Shaping a minibinder against a bacterial ligase

The surface covered by the binder was a set of strands with exposed isoleucines, bordered by polar loops, several glutamates and a tryptophan on a helix near the end of the chain. It belonged to UDP-N-acetylmuramoylalanine--D-glutamate ligase from Alicyclobacillaceae, possibly a single domain of that enzyme.

The target sequence was: MGIVIVEVCDVNPASALDLEQLEEDNPGVSAIRTPCLSNCTMCASTPYAYVNGELIAHEDRETLWTMIKAAVEQELQAWNSEL

The starting minibinder, 76 residues long, was: MSEPIIDRYIRRFKEEFADFAGSPNYREILDKMEKKFAKQIAKVKKRGNKTPAAKIRLKLLELFLKLVKKMKKKLN

This is the structural model for those sequences.
């Protein structure tokens, strides 16, 4: 069990990723789509997400998806290994 | 208290620690968890909690720390 929160802006290309599948496959993960982050630097054009507050970004959405899954796995493994 | 995500994590936390209550290492586990939660709270506060997800994570960590301290008081 862990606390992994993935955060994506509604207007960002990353919002189209299958975050629901991520939650289903990883019980310690919750994904939040936020309608307004007031962050214009990457918001509509560069895919990005936060995983437990760590910014992850990539020009390619599918590459970002792979990076998100890897970051989630790392956080869950670190959390579980401490128990 | 107000968000479904918080309720989900609190329920899972209580279920997992209820299973641990009979463990021979229960006191040691609680000590480690208290220190772990305290460290993570400090990291979140240092970075700044400006997004909804960061606020939720901080609230969860603080609630978990409170629960661990309560469980340790029962063992005393």
């Amino acid at each position: 069990m862990g606390i992994v929160i993935v955060e994506v802006c509604d207007v960002n290309p990353a919002s189209a990723l299958d975050l629901e599948q991520l939650e289903e496959d990883n019980p310690g993960v919750s994904a939040i789509r936020t309608p307004c982050l007031s962050n214009c630097t990457m918001c509509a054009s560069t895919p990005y997400a936060y995983v437990n507050g760590e910014l992850i970004a990539h020009e390619d959405r599918e590459t970002l998806w792979t990076m998100i899954k890897a970051a989630v796995e790392q956080e869950l493994q670190a959390w579980n290994s401490e128990l | 208290m107000s968000e479904p995500i918080i309720d989900r994590y609190i329920r899972r936390f209580k279920e997992e620690f209820a299973d641990f209550a009979g463990s021979p290492n229960y006191r040691e586990i609680l000590d480690k968890m208290e220190k772990k939660f305290a460290k993570q709270i400090a990291k979140v506060k240092k970075r700044g909690n400006k997004t909804p997800a960061a606020k939720i994570r901080l609230k969860l960590l603080e609630l978990f720390l409170k629960l661990v301290k309560k469980m340790k008081k029962k063992l005393n």

All structures and binding effects were predictions, made by evaluating computer-modelled interfaces, and none was measured.

The binder's first helix lay along the target's N-terminus and residues P27 to I32. Its second helix covered target W79, the following loop reached target E7 and E54, and its third helix crossed target I3 and I5. In each round, a script made substitutions in the best design so far, which we will call the reference. They were carried forward only when the variant became the new reference.

Round one combined A53G and L60I in the third helix. Binder A53 had touched target I5 and E7, with a backbone hydrogen bond to E7, while L60 rested on target I3. The pair was predicted to be strongly advantageous and became the reference. Glycine kept only the hydrogen bond, isoleucine stayed on I3, and binder Q40, R57 and F64 gained contacts. Removing a methyl group may have let the helix settle better, though neither substitution was tested alone.

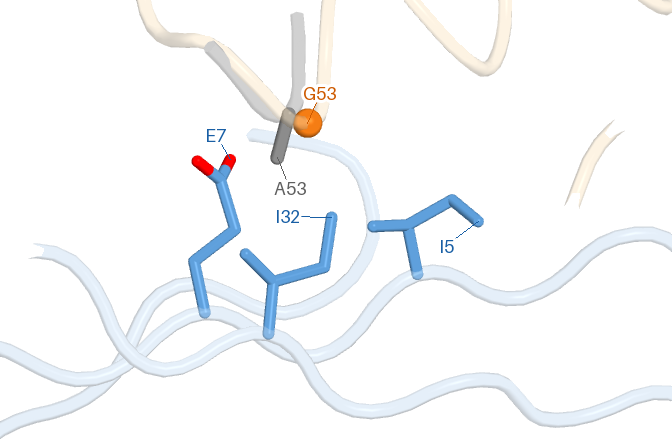
A53G beside target I5, E7 and I32, with the old side chain gray, the new one orange and target residues blue. Each close-up shows one of several predicted models, with close polar atoms joined by dashes; a bond that most other predictions lack is treated as absent in the text.

Round two tried R57M and L61F on the same helix. R57 had lain against target I3, I5 and N52, hydrogen bonding to N52 and the I3 backbone, and L61 touched target I3 and W79. This variant was predicted to be damaging. Methionine lost both bonds and the I3 contact, while phenylalanine kept leucine's partners. The larger ring may have crowded the site, but the two effects could not be separated.

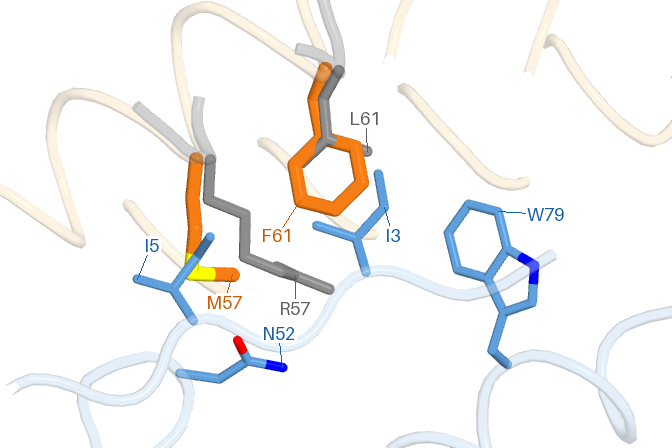
R57M and L61F with target I3, I5, N52 and W79.

In round three, F64Y added a hydroxyl to a third-helix ring that sat on target I3 and W79. It was predicted to be tolerated, leaving the reference unchanged. Tyrosine kept both contacts and reached target M1, which binder Y9 released. Either aromatic ring apparently suited this hydrophobic patch.

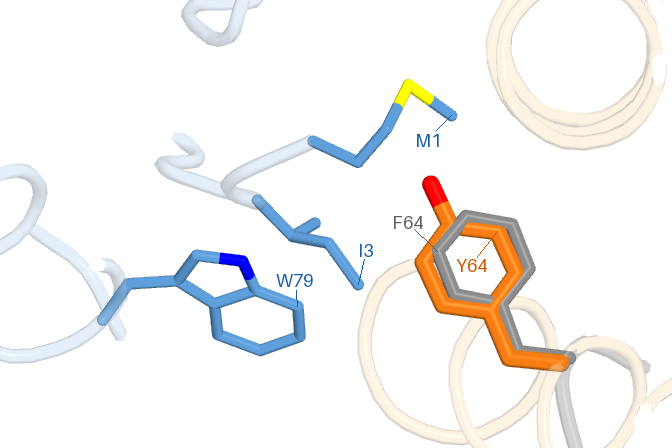
F64Y near target M1, I3 and W79.

Round four paired E16Q with R57Y. E16, on the first helix, had touched target M1 and bonded to its backbone, while R57 spanned target I3, I5 and N52. The substitutions were predicted to be tolerated, without gain. Both new residues kept the packing and lost the hydrogen bonds, suggesting that covering this surface was much of arginine's contribution.

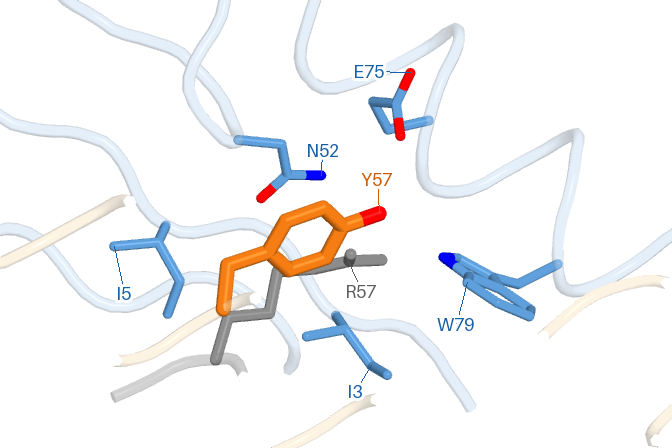
R57Y among target I3, I5, N52, E75 and W79.

Round five introduced P52R and F64D. P52 began the third helix against target T34, and F64 covered target I3 and W79. The combination was predicted to be severely damaging, and the binder could not be reliably placed. A carboxylate would probably be costly to bury on that hydrophobic patch, and replacing proline might also have disturbed the start of the helix.

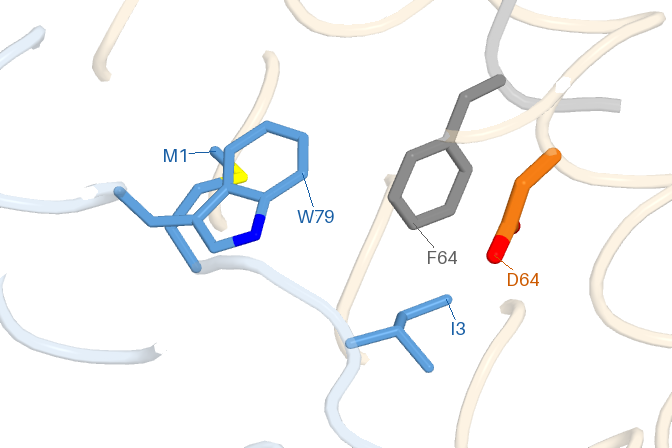
F64D with target M1, I3 and W79.

Round six made Q40M and I56V. On the second helix, Q40 had leaned on target W79 and bonded to E82, whereas I56, on the third, only grazed target I32. These were predicted to be tolerated, and the reference stood. Methionine retained W79 without the bond, and valine made no lasting contact. Neither lost interaction seemed essential.

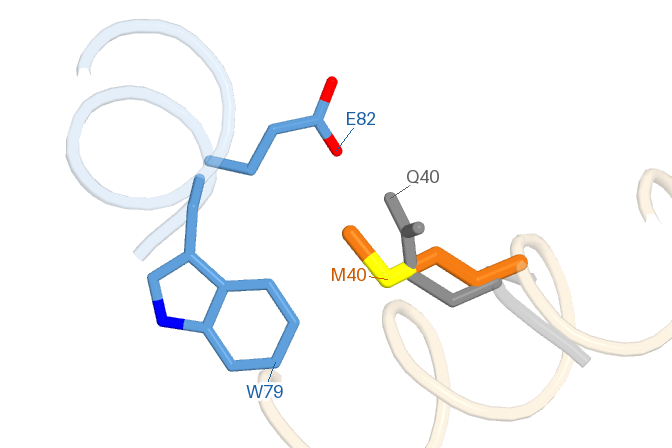
Q40M beside target W79 and E82.

Round seven replaced two arginines, through R12N and R47A. R12, on the first helix, had touched target M1 and P27 and bonded to the P27 backbone. R47, in the loop, formed a salt bridge with target E54 and bonded to the backbone of target G53. The pair was predicted to be tolerated but was not kept. Asparagine held only M1, and alanine had no stable partner. Such peripheral polar contacts may have been worth little because water competes for them.

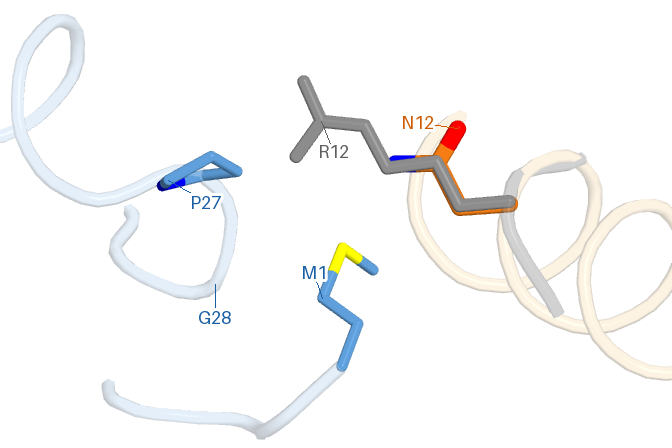
R12N near target M1, P27 and G28.

Round eight put I5P and Y9D into the first helix. Binder I5 had rested on target S30 and I32. Y9 touched target M1, I3, G28 and S30, hydrogen bonding to the latter two. The predicted effect was severely damaging, with no trustworthy bound arrangement. Proline could have distorted the helix, and aspartate could hardly replace a ring that supplied both packing and hydrogen bonds.

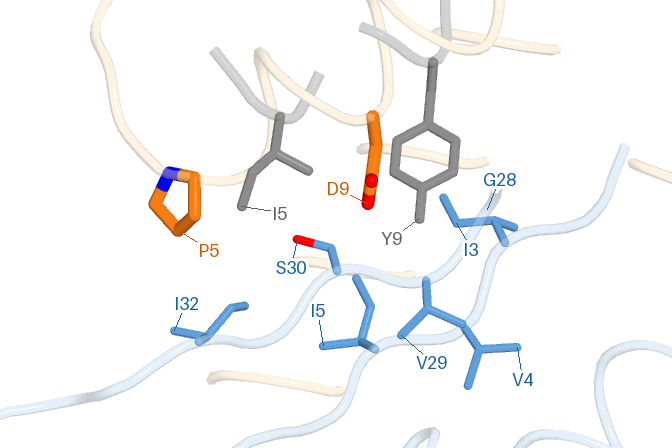
Y9D and I5P with target I3, V4, I5, G28, V29, S30 and I32.

Round nine combined R47E, at the salt bridge to target E54, with R57N, over target I3, I5 and N52. It was predicted to be highly damaging. The binder shifted, glutamate found no steady partner, and asparagine only brushed the three target residues. Charge repulsion near E54 and insufficient reach at position 57 were both plausible causes.

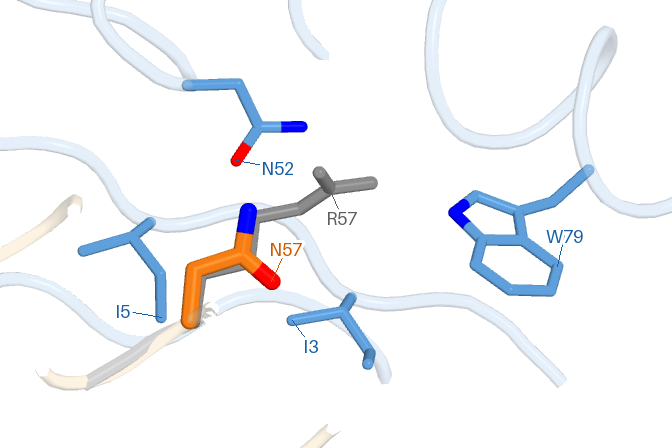
R57N facing target I3, I5, N52 and W79.

Round ten tried Q40N and G53Q. Q40 had contacted target W79 and E82, and binder G53 bonded through its backbone to target E7. Together they were predicted to be severely damaging, and the model gave no dependable placement. A glutamine may not have fitted where the helix approached the target so closely, although shortening residue 40 could also have contributed.

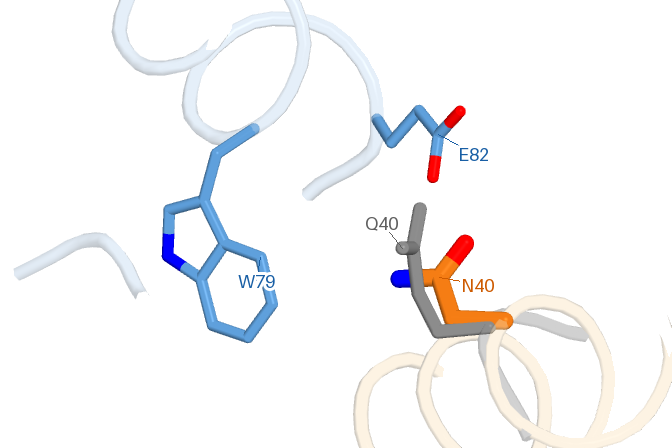
Q40N beside target W79 and E82, with the variant laid onto the earlier design's pose.

Round eleven joined K36I to R57M. K36, on the second helix, had touched target W79, E82 and L83 and bonded to the W79 backbone, while R57 covered target I3, I5 and N52. The variant was predicted to be tolerated, so the reference remained. Both replacements preserved the packing without the hydrogen bonds. Methionine could evidently serve at 57, which cast suspicion on L61F, or that particular pairing, in round two.

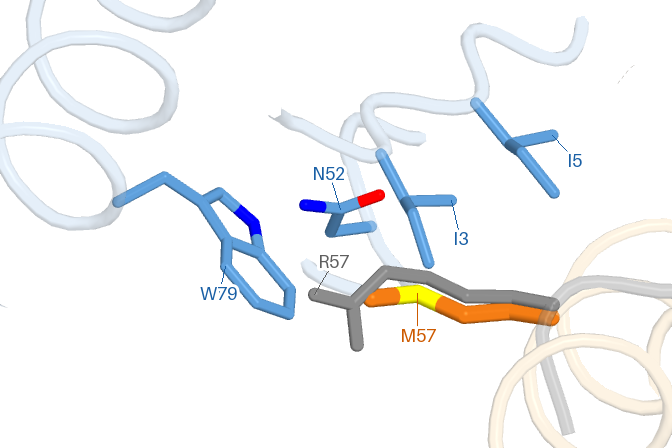
R57M against target I3, I5, N52 and W79.

Round twelve made one substitution, F13L, at a first-helix position that scarcely reached target M1. It was predicted to be advantageous and entered the reference. Leucine touched M1 just as lightly, while binder T51 gained target Y50 and binder R47 switched its backbone partner from target G53 to N52. The local contacts did not explain the benefit; better packing within the binder was one possibility.

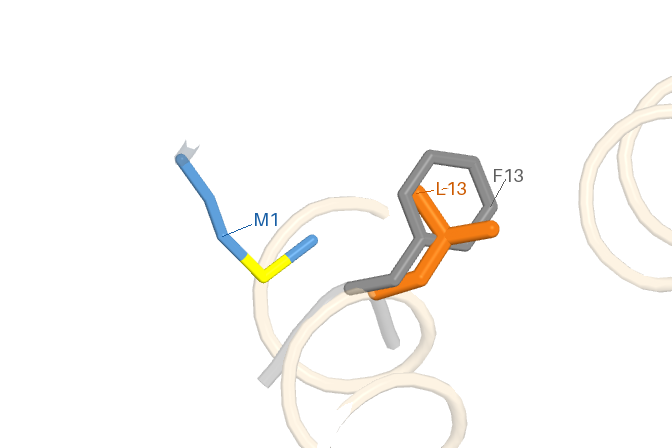
F13L next to target M1.

Round thirteen combined R12N with K39R. R12 had touched target M1 and bonded to the P27 backbone, while K39, on the second helix, had no regular target partner. Predicted to be advantageous, the pair was carried forward. Asparagine kept M1, and the new arginine just reached target E82. Attraction to that glutamate may have helped, but K39R was not examined alone.

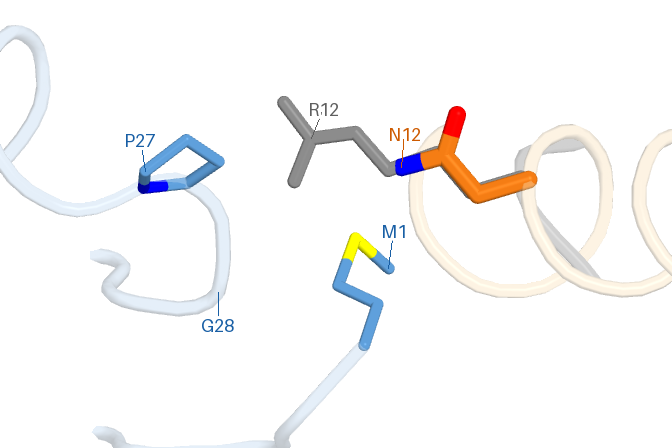
R12N with target M1, P27 and G28.

Round fourteen brought together K36I and P52R. K36 had engaged target W79, E82 and L83, and P52 now lightly touched target E7 and L37. This was predicted to be highly damaging. Arginine made a backbone bond to E7, but binder positions 36, 40 and 61 all lost their packing on target W79. Since K36I had appeared in a tolerated pair and P52R only in damaging ones, replacing proline seemed the likelier cause.

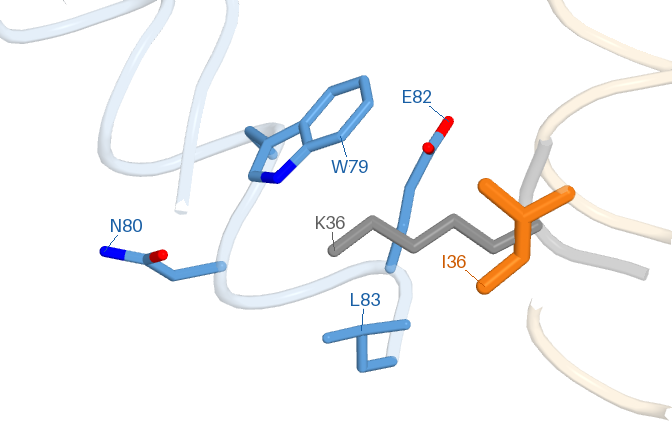
K36I beside target W79, N80, E82 and L83.

Round fifteen tested R8K and F64Y. R8, on the first helix, had bonded to target S30 and the V29 backbone, and F64 lay on target I3 and W79. The result was predicted to be advantageous and became the reference. Lysine kept those bonds and added one to the target's P27 backbone, tyrosine retained its packing, and binder Y9 gained target I5. F64Y alone had been neutral in an earlier background, so lysine may have made the difference.

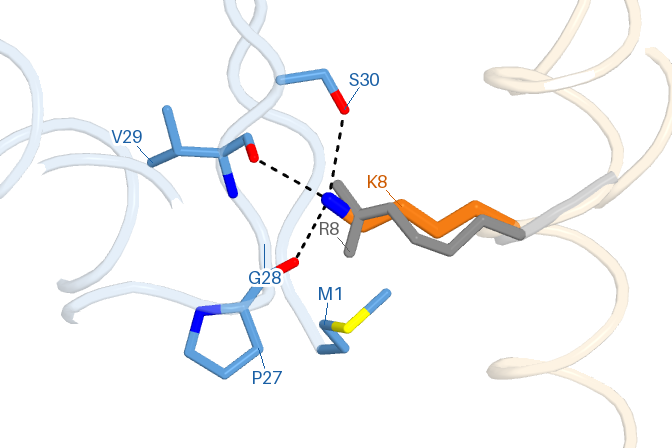
R8K near target M1, P27, G28, V29 and S30.

Round sixteen made E3Q and A54I. Binder E3, on the first helix, had no persistent target contact, and A54, on the third, skimmed target E7 and G53. The substitutions were predicted to be advantageous, and both were kept. Glutamine stayed off the interface, while isoleucine settled against target N52 and G53. The larger hydrophobic side chain probably filled space beside that loop, though removing a negative charge might also have mattered.

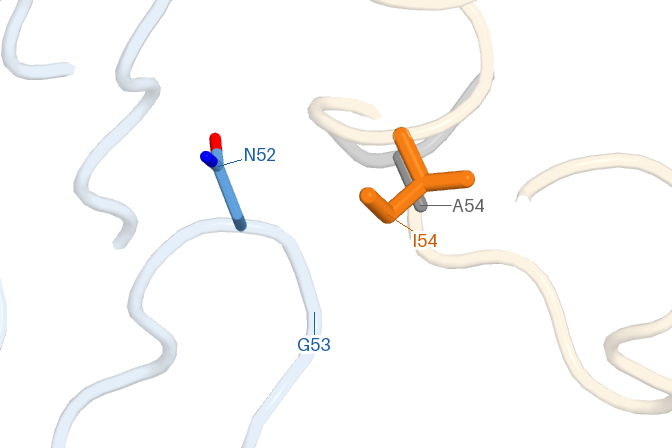
A54I against target N52 and G53.

Round seventeen paired R57N with Y64V. R57 had packed against and bonded to target I3 and N52, and Y64 covered target I3 and W79. The predicted effect was strongly damaging. Asparagine bonded to N52 and touched target I5 but lost I3, while valine no longer held the target. Shortening both side chains probably left the hydrophobic patch poorly covered.

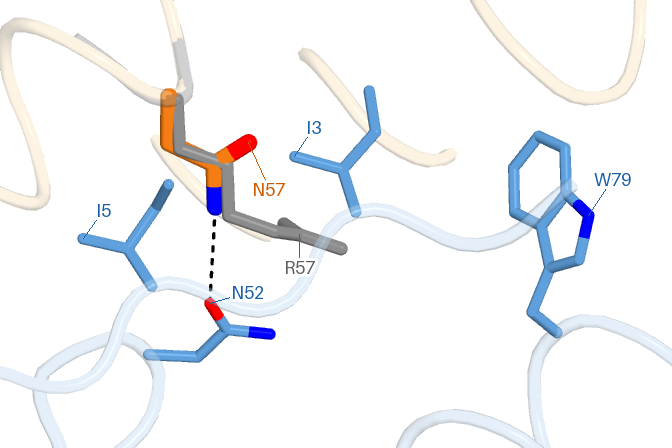
R57N with target I3, I5, N52 and W79.

Round eighteen tried Y9S and T51N. Y9 had touched target I3, I5, G28 and S30, with hydrogen bonds to V4, G28 and S30. In the loop, T51 bonded to target E7 and rested on Y50. The pair was predicted to be damaging. Asparagine kept the E7 bond but left Y50, and serine retained none of tyrosine's contacts, making loss of the ring the more likely explanation.

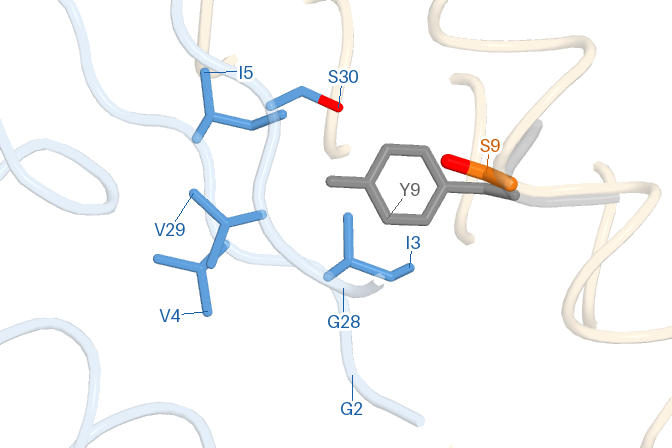
Y9S among target G2, I3, V4, I5, G28, V29 and S30.

The best design overall came from round sixteen and was predicted to be far better than the start. It carried E3Q, R8K, R12N, F13L, K39R, A53G, A54I, L60I and F64Y.

Its sequence was: MSQPIIDKYIRNLKEEFADFAGSPNYREILDKMEKKFARQIAKVKKRGNKTPGIKIRLKILELYLKLVKKMKKKLN

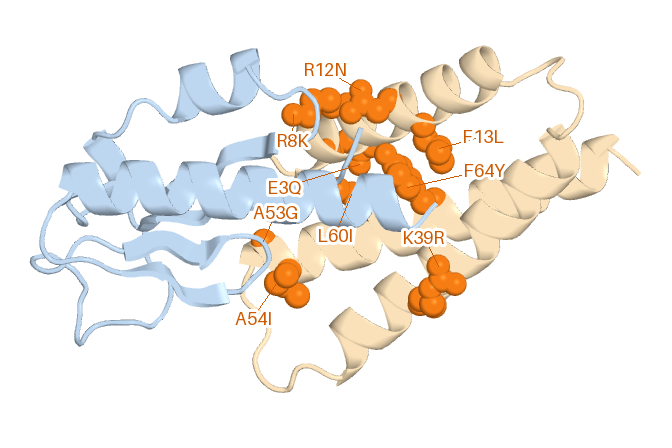
The whole final complex, with the target pale blue, the binder pale orange and side chains that differ from the start as orange spheres.

So what did this target want from a binder? The predictions favored hydrophobic cover over target I3 and W79, supplied by binder I60, L61 and an aromatic residue at 64, with the second helix also resting on W79. They favored a long side chain at binder position 57, where arginine was retained and methionine and tyrosine each appeared in a tolerated pair. At the start of the third helix, the preferred arrangement was proline at 52, glycine at 53 beside target E7, and isoleucine at 54 against the target's loop.

On the first helix, the predictions favored tyrosine at 9 for both packing and hydrogen bonds, lysine at 8 near the target's exposed backbone, and leucine at 13. Asparagine at 12 was favored together with arginine at 39, which ultimately formed a salt bridge with target E82. Several other polar contacts at the edge appeared dispensable.

The warnings came from paired substitutions, so individual blame remained an inference. The predictions argued against short side chains at binder positions 9, 57 and 64, negative charge over the hydrophobic patch or beside target E54, proline at 5, arginine at 52, and added bulk at 53 or 61.